# Mutating a minibinder against a Streptomyces glyoxalase-like domain protein

Target, a glyoxalase-like domain protein from Streptomyces: MTILKTYARLWADDLDRALPLLEQLTGEQPHLRVTFHAVGLGAIGDFLVIAGPAEERAKYSHASATVVVDDLDALQATLESADATINTPATDGPTGRFLYARHADGAGVEYVEWNAELVRRLIHA

Starting binder, 64 residues: SSPERRAAIFDALQNYDPNDPASRQRAFDALLAFQRLIEEEGEEGGVTDKEILAYAFIYHFIFQ

Computed backbone of the complex, before any changes:
Amino acid sequence: MTILKTYARLWADDLDRALPLLEQLTGEQPHLRVTFHAVGLGAIGDFLVIAGPAEERAKYSHASATVVVDDLDALQATLESADATINTPATDGPTGRFLYARHADGAGVEYVEWNAELVRRLIHA
Amino acid sequence: SSPERRAAIFDALQNYDPNDPASRQRAFDALLAFQRLIEEEGEEGGVTDKEILAYAFIYHFIFQ
């Protein structure tokens, strides 16, 4: 099992105010910027900025990171052996599989296994 | 047809209402339609890495 990509989630009021510092720090432009319902999502380097009214972005604050792995079943076994709780079980979808876990220390993390095509395009491009 | 399909998919996701089970189902169906579109057309059909990444993140936010 290998971690392919980690997004650290950041919370902000407004993408236009949050992104310039991250552009300066990473030396990159966002590779994603979209609006979804009442929040803006900005992916830049290894950051995922979730921006919007506090009440709206709080809906996604259960996880502090999104971690892409190549073997979600092996990851889940490791988490369970370390006394983590699986809050959202491994769920199949059109882009791959994902689960949400809470580590024994209280950290909430989303773990994701993308379809091979998505890994090819998004990680190994 | 592909631009219209992508616009309809994106509209379903942008109008998602977390308090409406029917809206959750429409968003799920839109993500499945997008997956088929990627498989049928690939990069030559104009689907961008940004669109794929957006759908990957949005799907997991809807079903967290």

The site includes a largely hydrophobic sheet surface on the target (Y7, L32, V34, F36, L41, L48, I50), a loop carrying P94 and T95, strand residues F98, Y100, E110 and W114, and a helix spanning E117 to L122. The binder covers it mainly with helix 3. All structures and effects on binding here are a prediction model's presumably reasonable guesses, not measurements.

Each design is made from the best one so far, called the working design. Mutations are always in the binder.

## A54I/F61V

A54I/F61V underperforms the starting design in silico. Originally, these helix 3 residues touch target V34 (A54) and a pocket of target R9, F36, L41, I50 and Y60 (F61). Valine probably underfills that pocket, but the mutant cannot be placed reliably, and either mutation could be responsible.

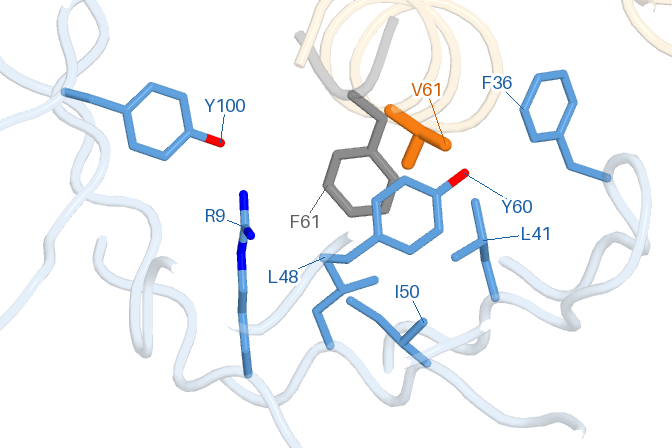
F61V, with the old side chain gray, the new one orange, and target residues including F36, L41 and I50 blue. The close-ups each come from a single predicted structure, whose polar contacts are dashed; some don't hold up in repeat predictions, and the text doesn't count them.

## I62V

I62V performs about the same in silico and is not kept. Both side chains rest against target F36 from the end of helix 3, so isoleucine's extra carbon seems dispensable.

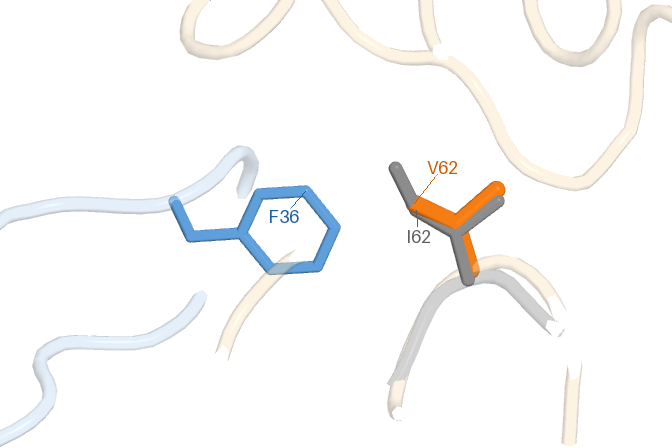
I62V beside target F36.

## L13A/F61Y

L13A/F61Y is a poorer predicted binder. L13, in helix 1, only grazes target F36, while F61 sits in a mostly nonpolar pocket where a hydroxyl may be unwelcome. No dependable model of this complex emerges, so the cause stays open.

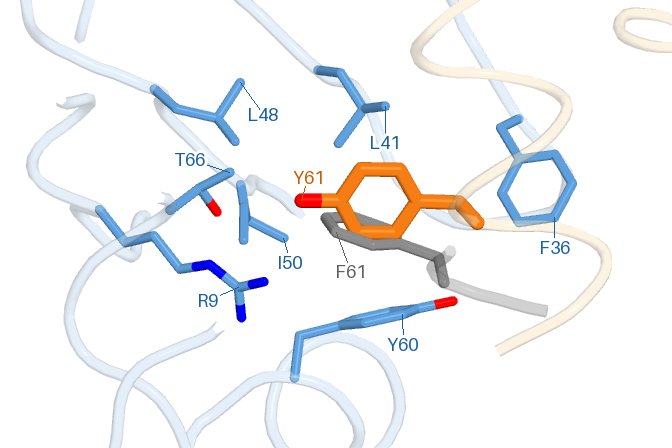
F61Y among target R9, F36, L41, I50 and Y60.

## K50E/I52V

K50E/I52V is a far better predicted binder and becomes the working design. Early in helix 3, K50 lay against target H31; E50 instead contacts target L32 and hydrogen-bonds to the backbone of R33. V52 keeps isoleucine's contacts with target L118 and R121 and adds L122.

Farther along, binder Y55, Y59 and H60 gain contacts with target T95, while A56 loses that residue and D49 loses target L122. The helix may be seating itself better, though neither mutation can be credited alone.

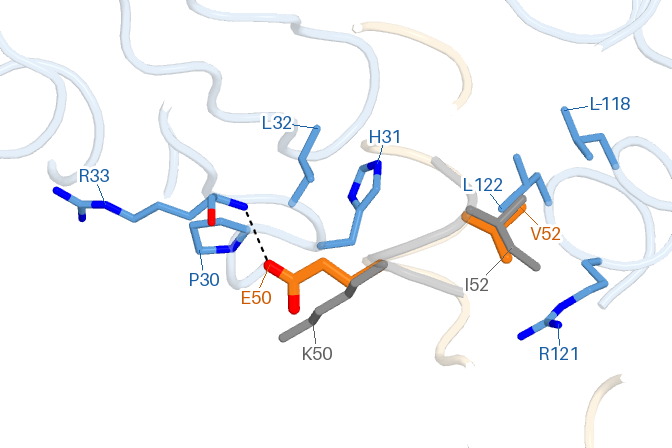
K50E/I52V with target H31, L32, R33, L118, R121 and L122.

## I58L/F61I

I58L/F61I underperforms the new working design in silico. L58 still touches target F36, but I61 no longer reaches target I50, and binder H60 loses its hydrogen bond to target T95. A less well filled pocket is plausible, although I58L may contribute.

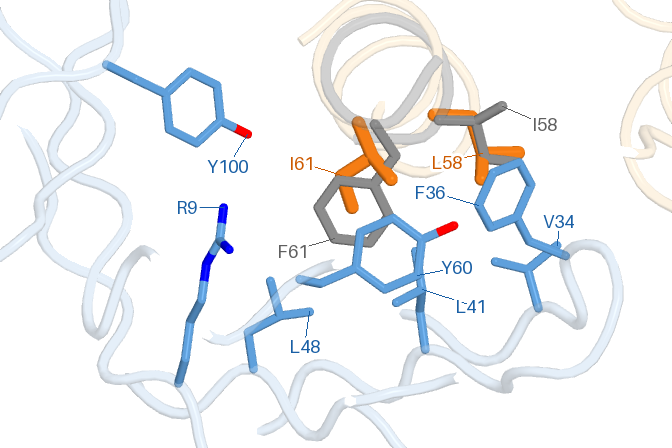
I58L/F61I with target V34, F36, L41 and Y60.

## I58R

With I58R, predicted binding is essentially unchanged, so I58 stays. Arginine preserves the contact with target F36, presumably through its aliphatic stem, and adds target V34 and a hydrogen bond to the T35 backbone. The cost of confining a flexible, charged side chain may cancel those gains.

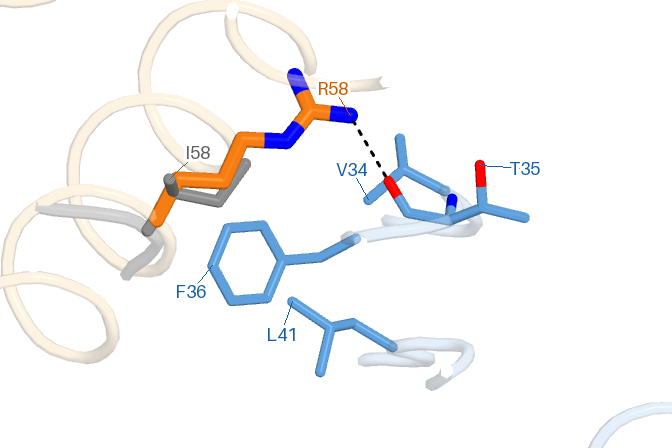
I58R beside target V34, T35 and F36.

## L53I

L53I is a far poorer predicted binder. From helix 3, leucine nestles against target L32, W114 and L122; isoleucine trades W114 for H31. Binder F57 picks up target W114, but H60 loses its bond to target T95. Branching next to the backbone seems to be a poor shape for this spot.

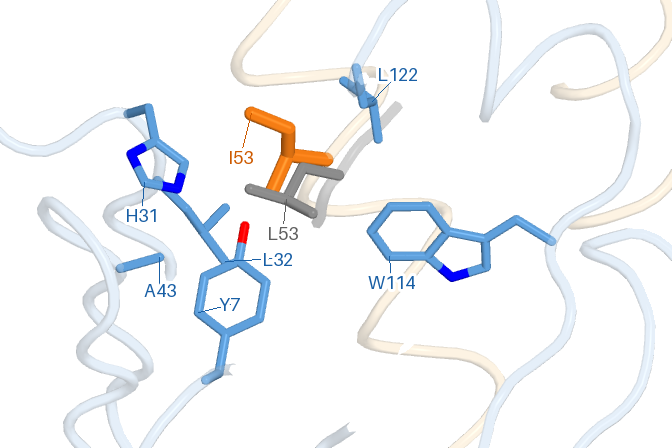
L53I among target H31, L32, W114 and L122.

## Y55H

Y55H comes out about level in silico and is not carried forward. Either ring on helix 3 leans on target T95, suggesting that tyrosine is not specifically required. The hydrogen bond from binder H60 to target T95 disappears here at little apparent cost.

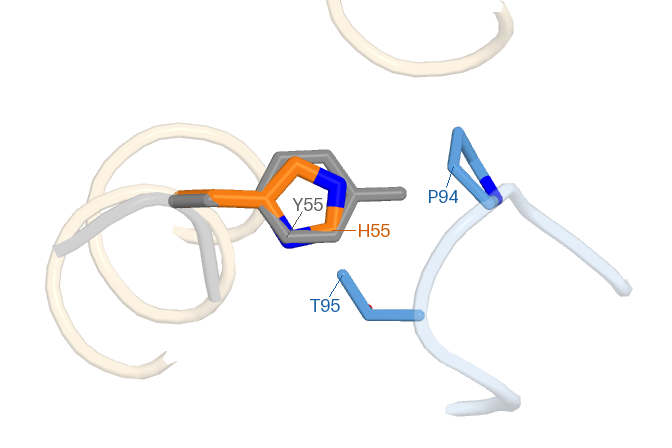
Y55H beside target P94 and T95.

## L13R

L13R underperforms in silico. Leucine only brushes target F36 and H37, whereas arginine lies against F36 and hydrogen-bonds to the target T35 backbone. Binder F61 also gains target R9. These added contacts do not explain the decline.

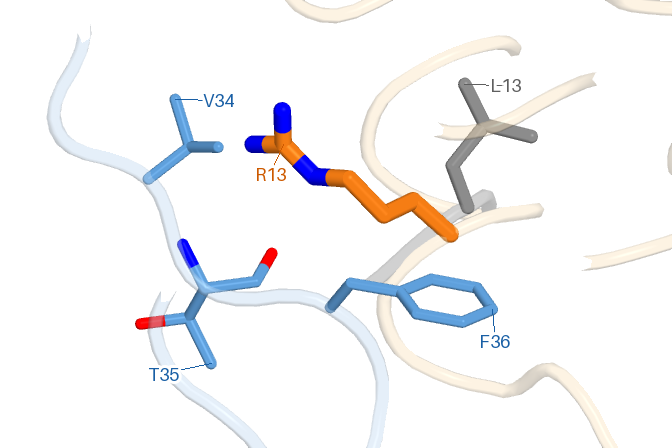
L13R near target V34, T35 and F36.

## A54I

On its own, A54I gives a poorer predicted binder. Alanine touches target V34, and isoleucine adds L32. Meanwhile, neighbouring binder L53 shifts from target W114 to H31, so the extra bulk may push that leucine out of place.

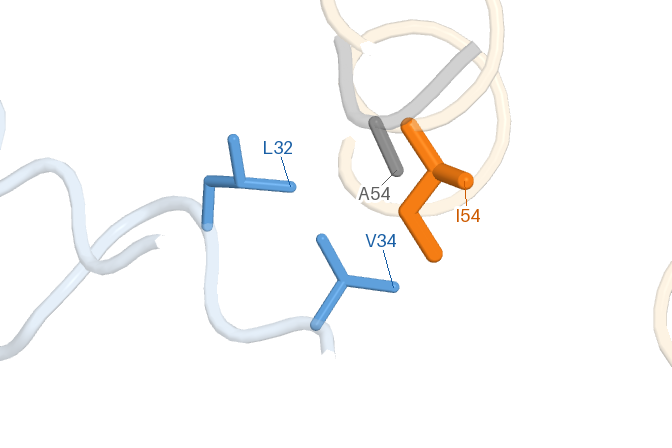
A54I against target L32 and V34.

## A56L/I62S

A56L/I62S underperforms by a wide margin in silico. In mid-helix 3, L56 extends alanine's contact with target W114 to T95 and L118, while S62 hardly reaches target F36. Binder Y16 loses its hydrogen bond to target H37, and binder E43 its salt bridge to target R120. Crowding at 56, lost hydrophobic cover at 62, or both could be responsible.

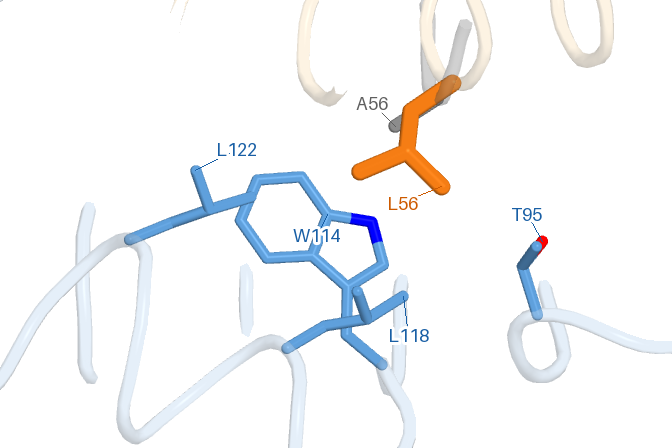
A56L among target T95, W114 and L118.

## L53V

L53V yields a much poorer predicted binder. Like isoleucine, valine keeps target L32 and L122 but exchanges W114 for H31. Seeing this with both β-branched residues strengthens the inference that leucine's reach toward target W114 matters.

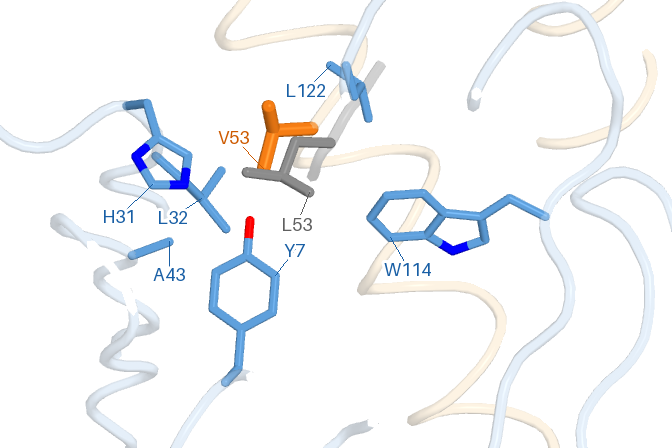
L53V with target H31, L32, W114 and L122.

## I62P

In silico, I62P heavily underperforms the working design. Isoleucine covered target F36, and the proline version has no trustworthy bound arrangement. Proline lacks the backbone NH used in helical hydrogen bonds, so it may distort the end of helix 3.

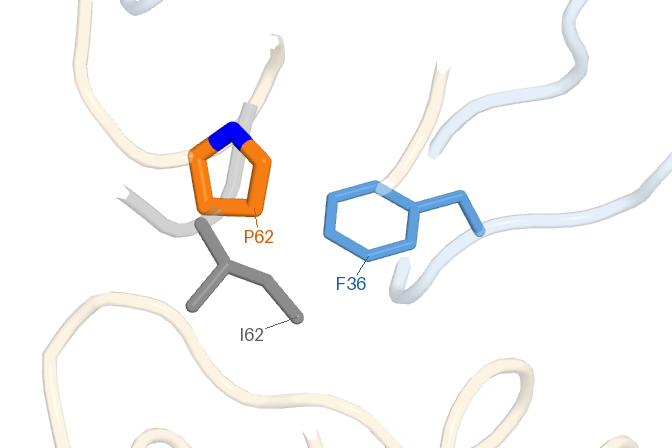
I62P beside target F36.

## V47I

V47I outperforms the working design in silico and is carried forward. This residue, in the loop before helix 3, hydrogen-bonds through its backbone to target R121 both before and after. Elsewhere, binder Q14 gains target V34 and binder Y59 loses target G93. The contacts offer no clear reason for the improvement.

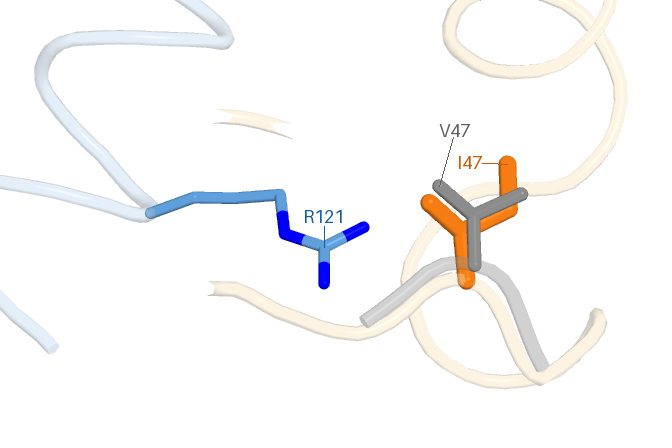
V47I next to target R121.

## E43K/D49L

E43K/D49L is a far poorer predicted binder. Loop residue E43 and helix 3 residue D49 formed salt bridges with target R120 and R121, respectively. Now K43 touches target E117, L49 rests on target R121 and L122, and both bridges are gone, as is the backbone bond from binder I47. Lost charge complementarity is the likely cause, though each mutation's share is unknown.

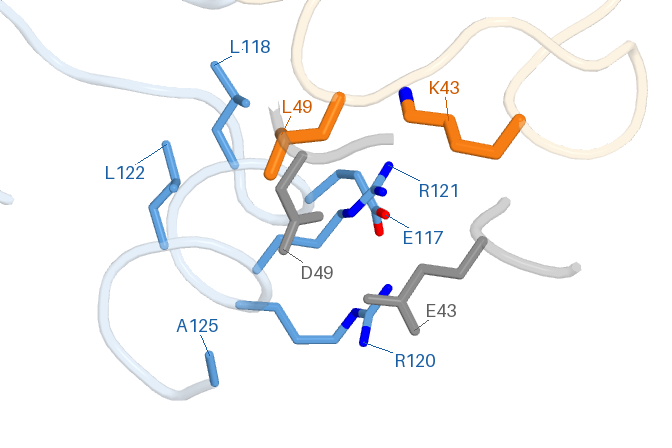
E43K/D49L with target E117, R120, R121 and L122.

## F61Y

F61Y alone underperforms in silico. Tyrosine keeps target F36, L41 and Y60 but loses I50, as isoleucine did at this position. A new hydrogen bond from binder Q64 to target Y100 does not make up the difference. The hydroxyl may keep the ring from settling into the pocket.

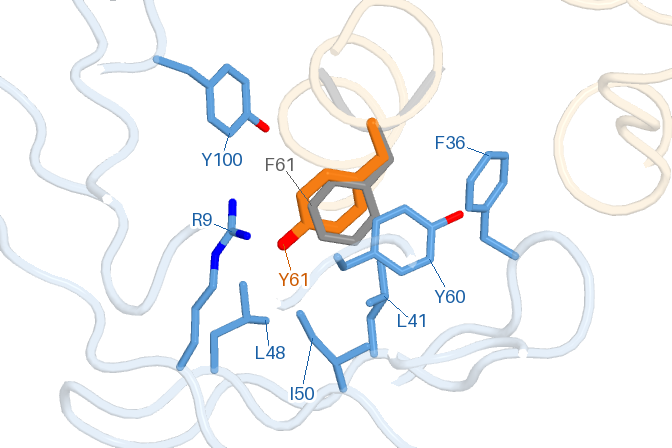
F61Y with target F36, L41, I50, Y60 and Y100.

## Y16N/L53K

Y16N/L53K makes a much poorer predicted binder. Loop residue Y16 lay on target F36, with a backbone hydrogen bond to target H37, and L53 sat among target L32, W114 and L122. Removing a ring and burying a charge could each hurt, but the mutant's placement is too uncertain to interpret.

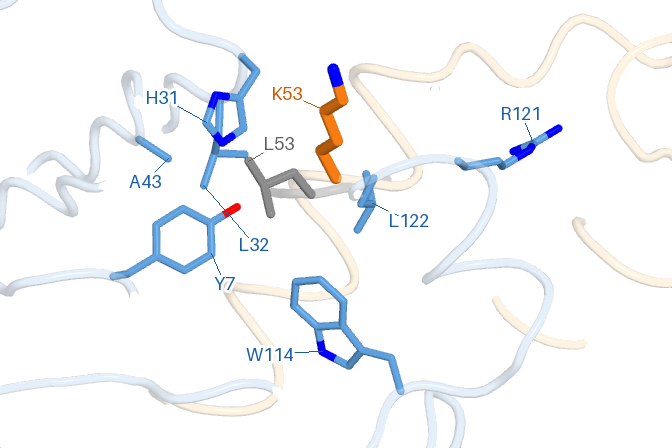
L53K among target Y7, L32, W114 and L122.

## A54I with I47 in place

Repeated on the working design that now carries V47I, A54I underperforms severely in silico. Isoleucine again adds target L32 to V34, and binder L53 again swaps target W114 for H31. Binder Y55 gains contacts with target P94 and L118, but the recurring shift suggests that position 54 needs to stay small.

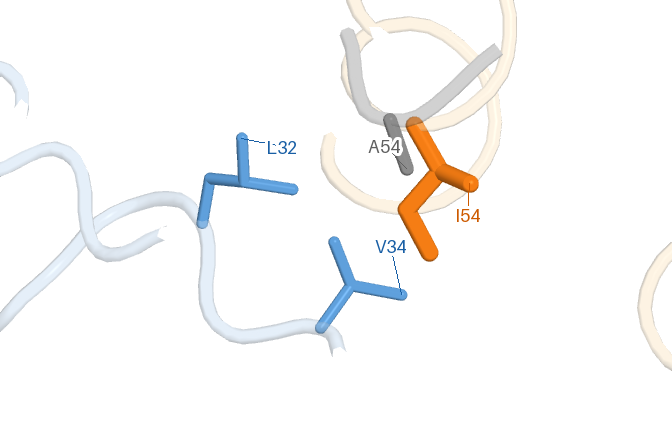
A54I beside target L32 and V34.

## H60R

H60R is a better predicted binder and is kept. Late in helix 3, histidine hydrogen-bonded to target T95 and E110 and touched F98 and V112. Arginine gives up T95 and V112, retains F98, hydrogen-bonds to target Y100 and forms a salt bridge with E110. A longer, reliably positive side chain probably suits that carboxylate better.

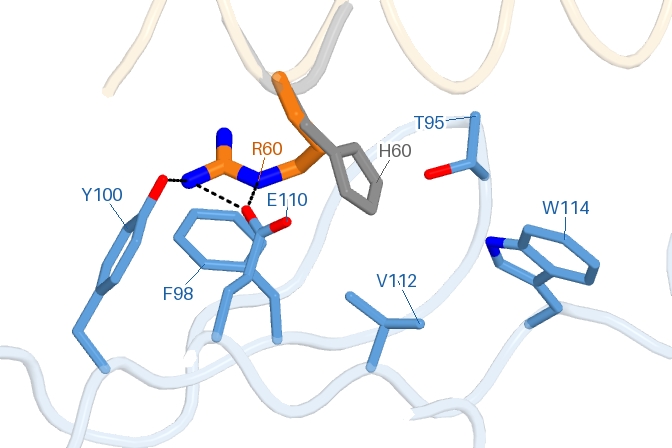
H60R with target T95, F98, Y100 and E110.

## The combined design: V47I/K50E/I52V/H60R

The best design overall carries these four mutations. It is a far better predicted binder than the start, and its interface is modelled with confidence.

Final sequence: SSPERRAAIFDALQNYDPNDPASRQRAFDALLAFQRLIEEEGEEGGITDEEVLAYAFIYRFIFQ

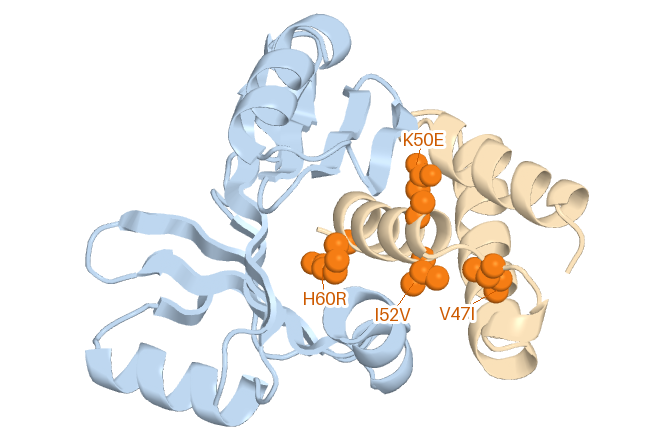
The whole final complex, with the target pale blue, the binder pale orange and the V47I/K50E/I52V/H60R side chains as orange spheres.

## What this target wants from a binder

The predictions favor a closely fitted hydrophobic face on helix 3. Binder L53 reaches target W114, and F61 reaches target I50; no design replacing either holds up. Binder F57, never mutated, lies on target Y7, L32 and L48. Target F36 is covered by binder Y16, I58 and I62, with arginine tolerated at 58 and valine at 62. Tyrosine or histidine serves at binder position 55.

Around that face, the predictions favor complementary charges: binder R60 against target E110, and acidic residues at 43 and 49 facing target R120 and R121. They also favor binder E50 and V52, tested only as a pair, and isoleucine at 47.

They argue against β-branching at binder position 53, isoleucine's bulk at 54, tyrosine at 61, proline at 62 and arginine at 13. Smaller aliphatic residues at 61 and the A56L/I62S pair also look unfavorable, though that evidence comes from double mutants. Extra contacts alone are a poor guide to predicted binding, especially when they disturb a neighbour that already fits.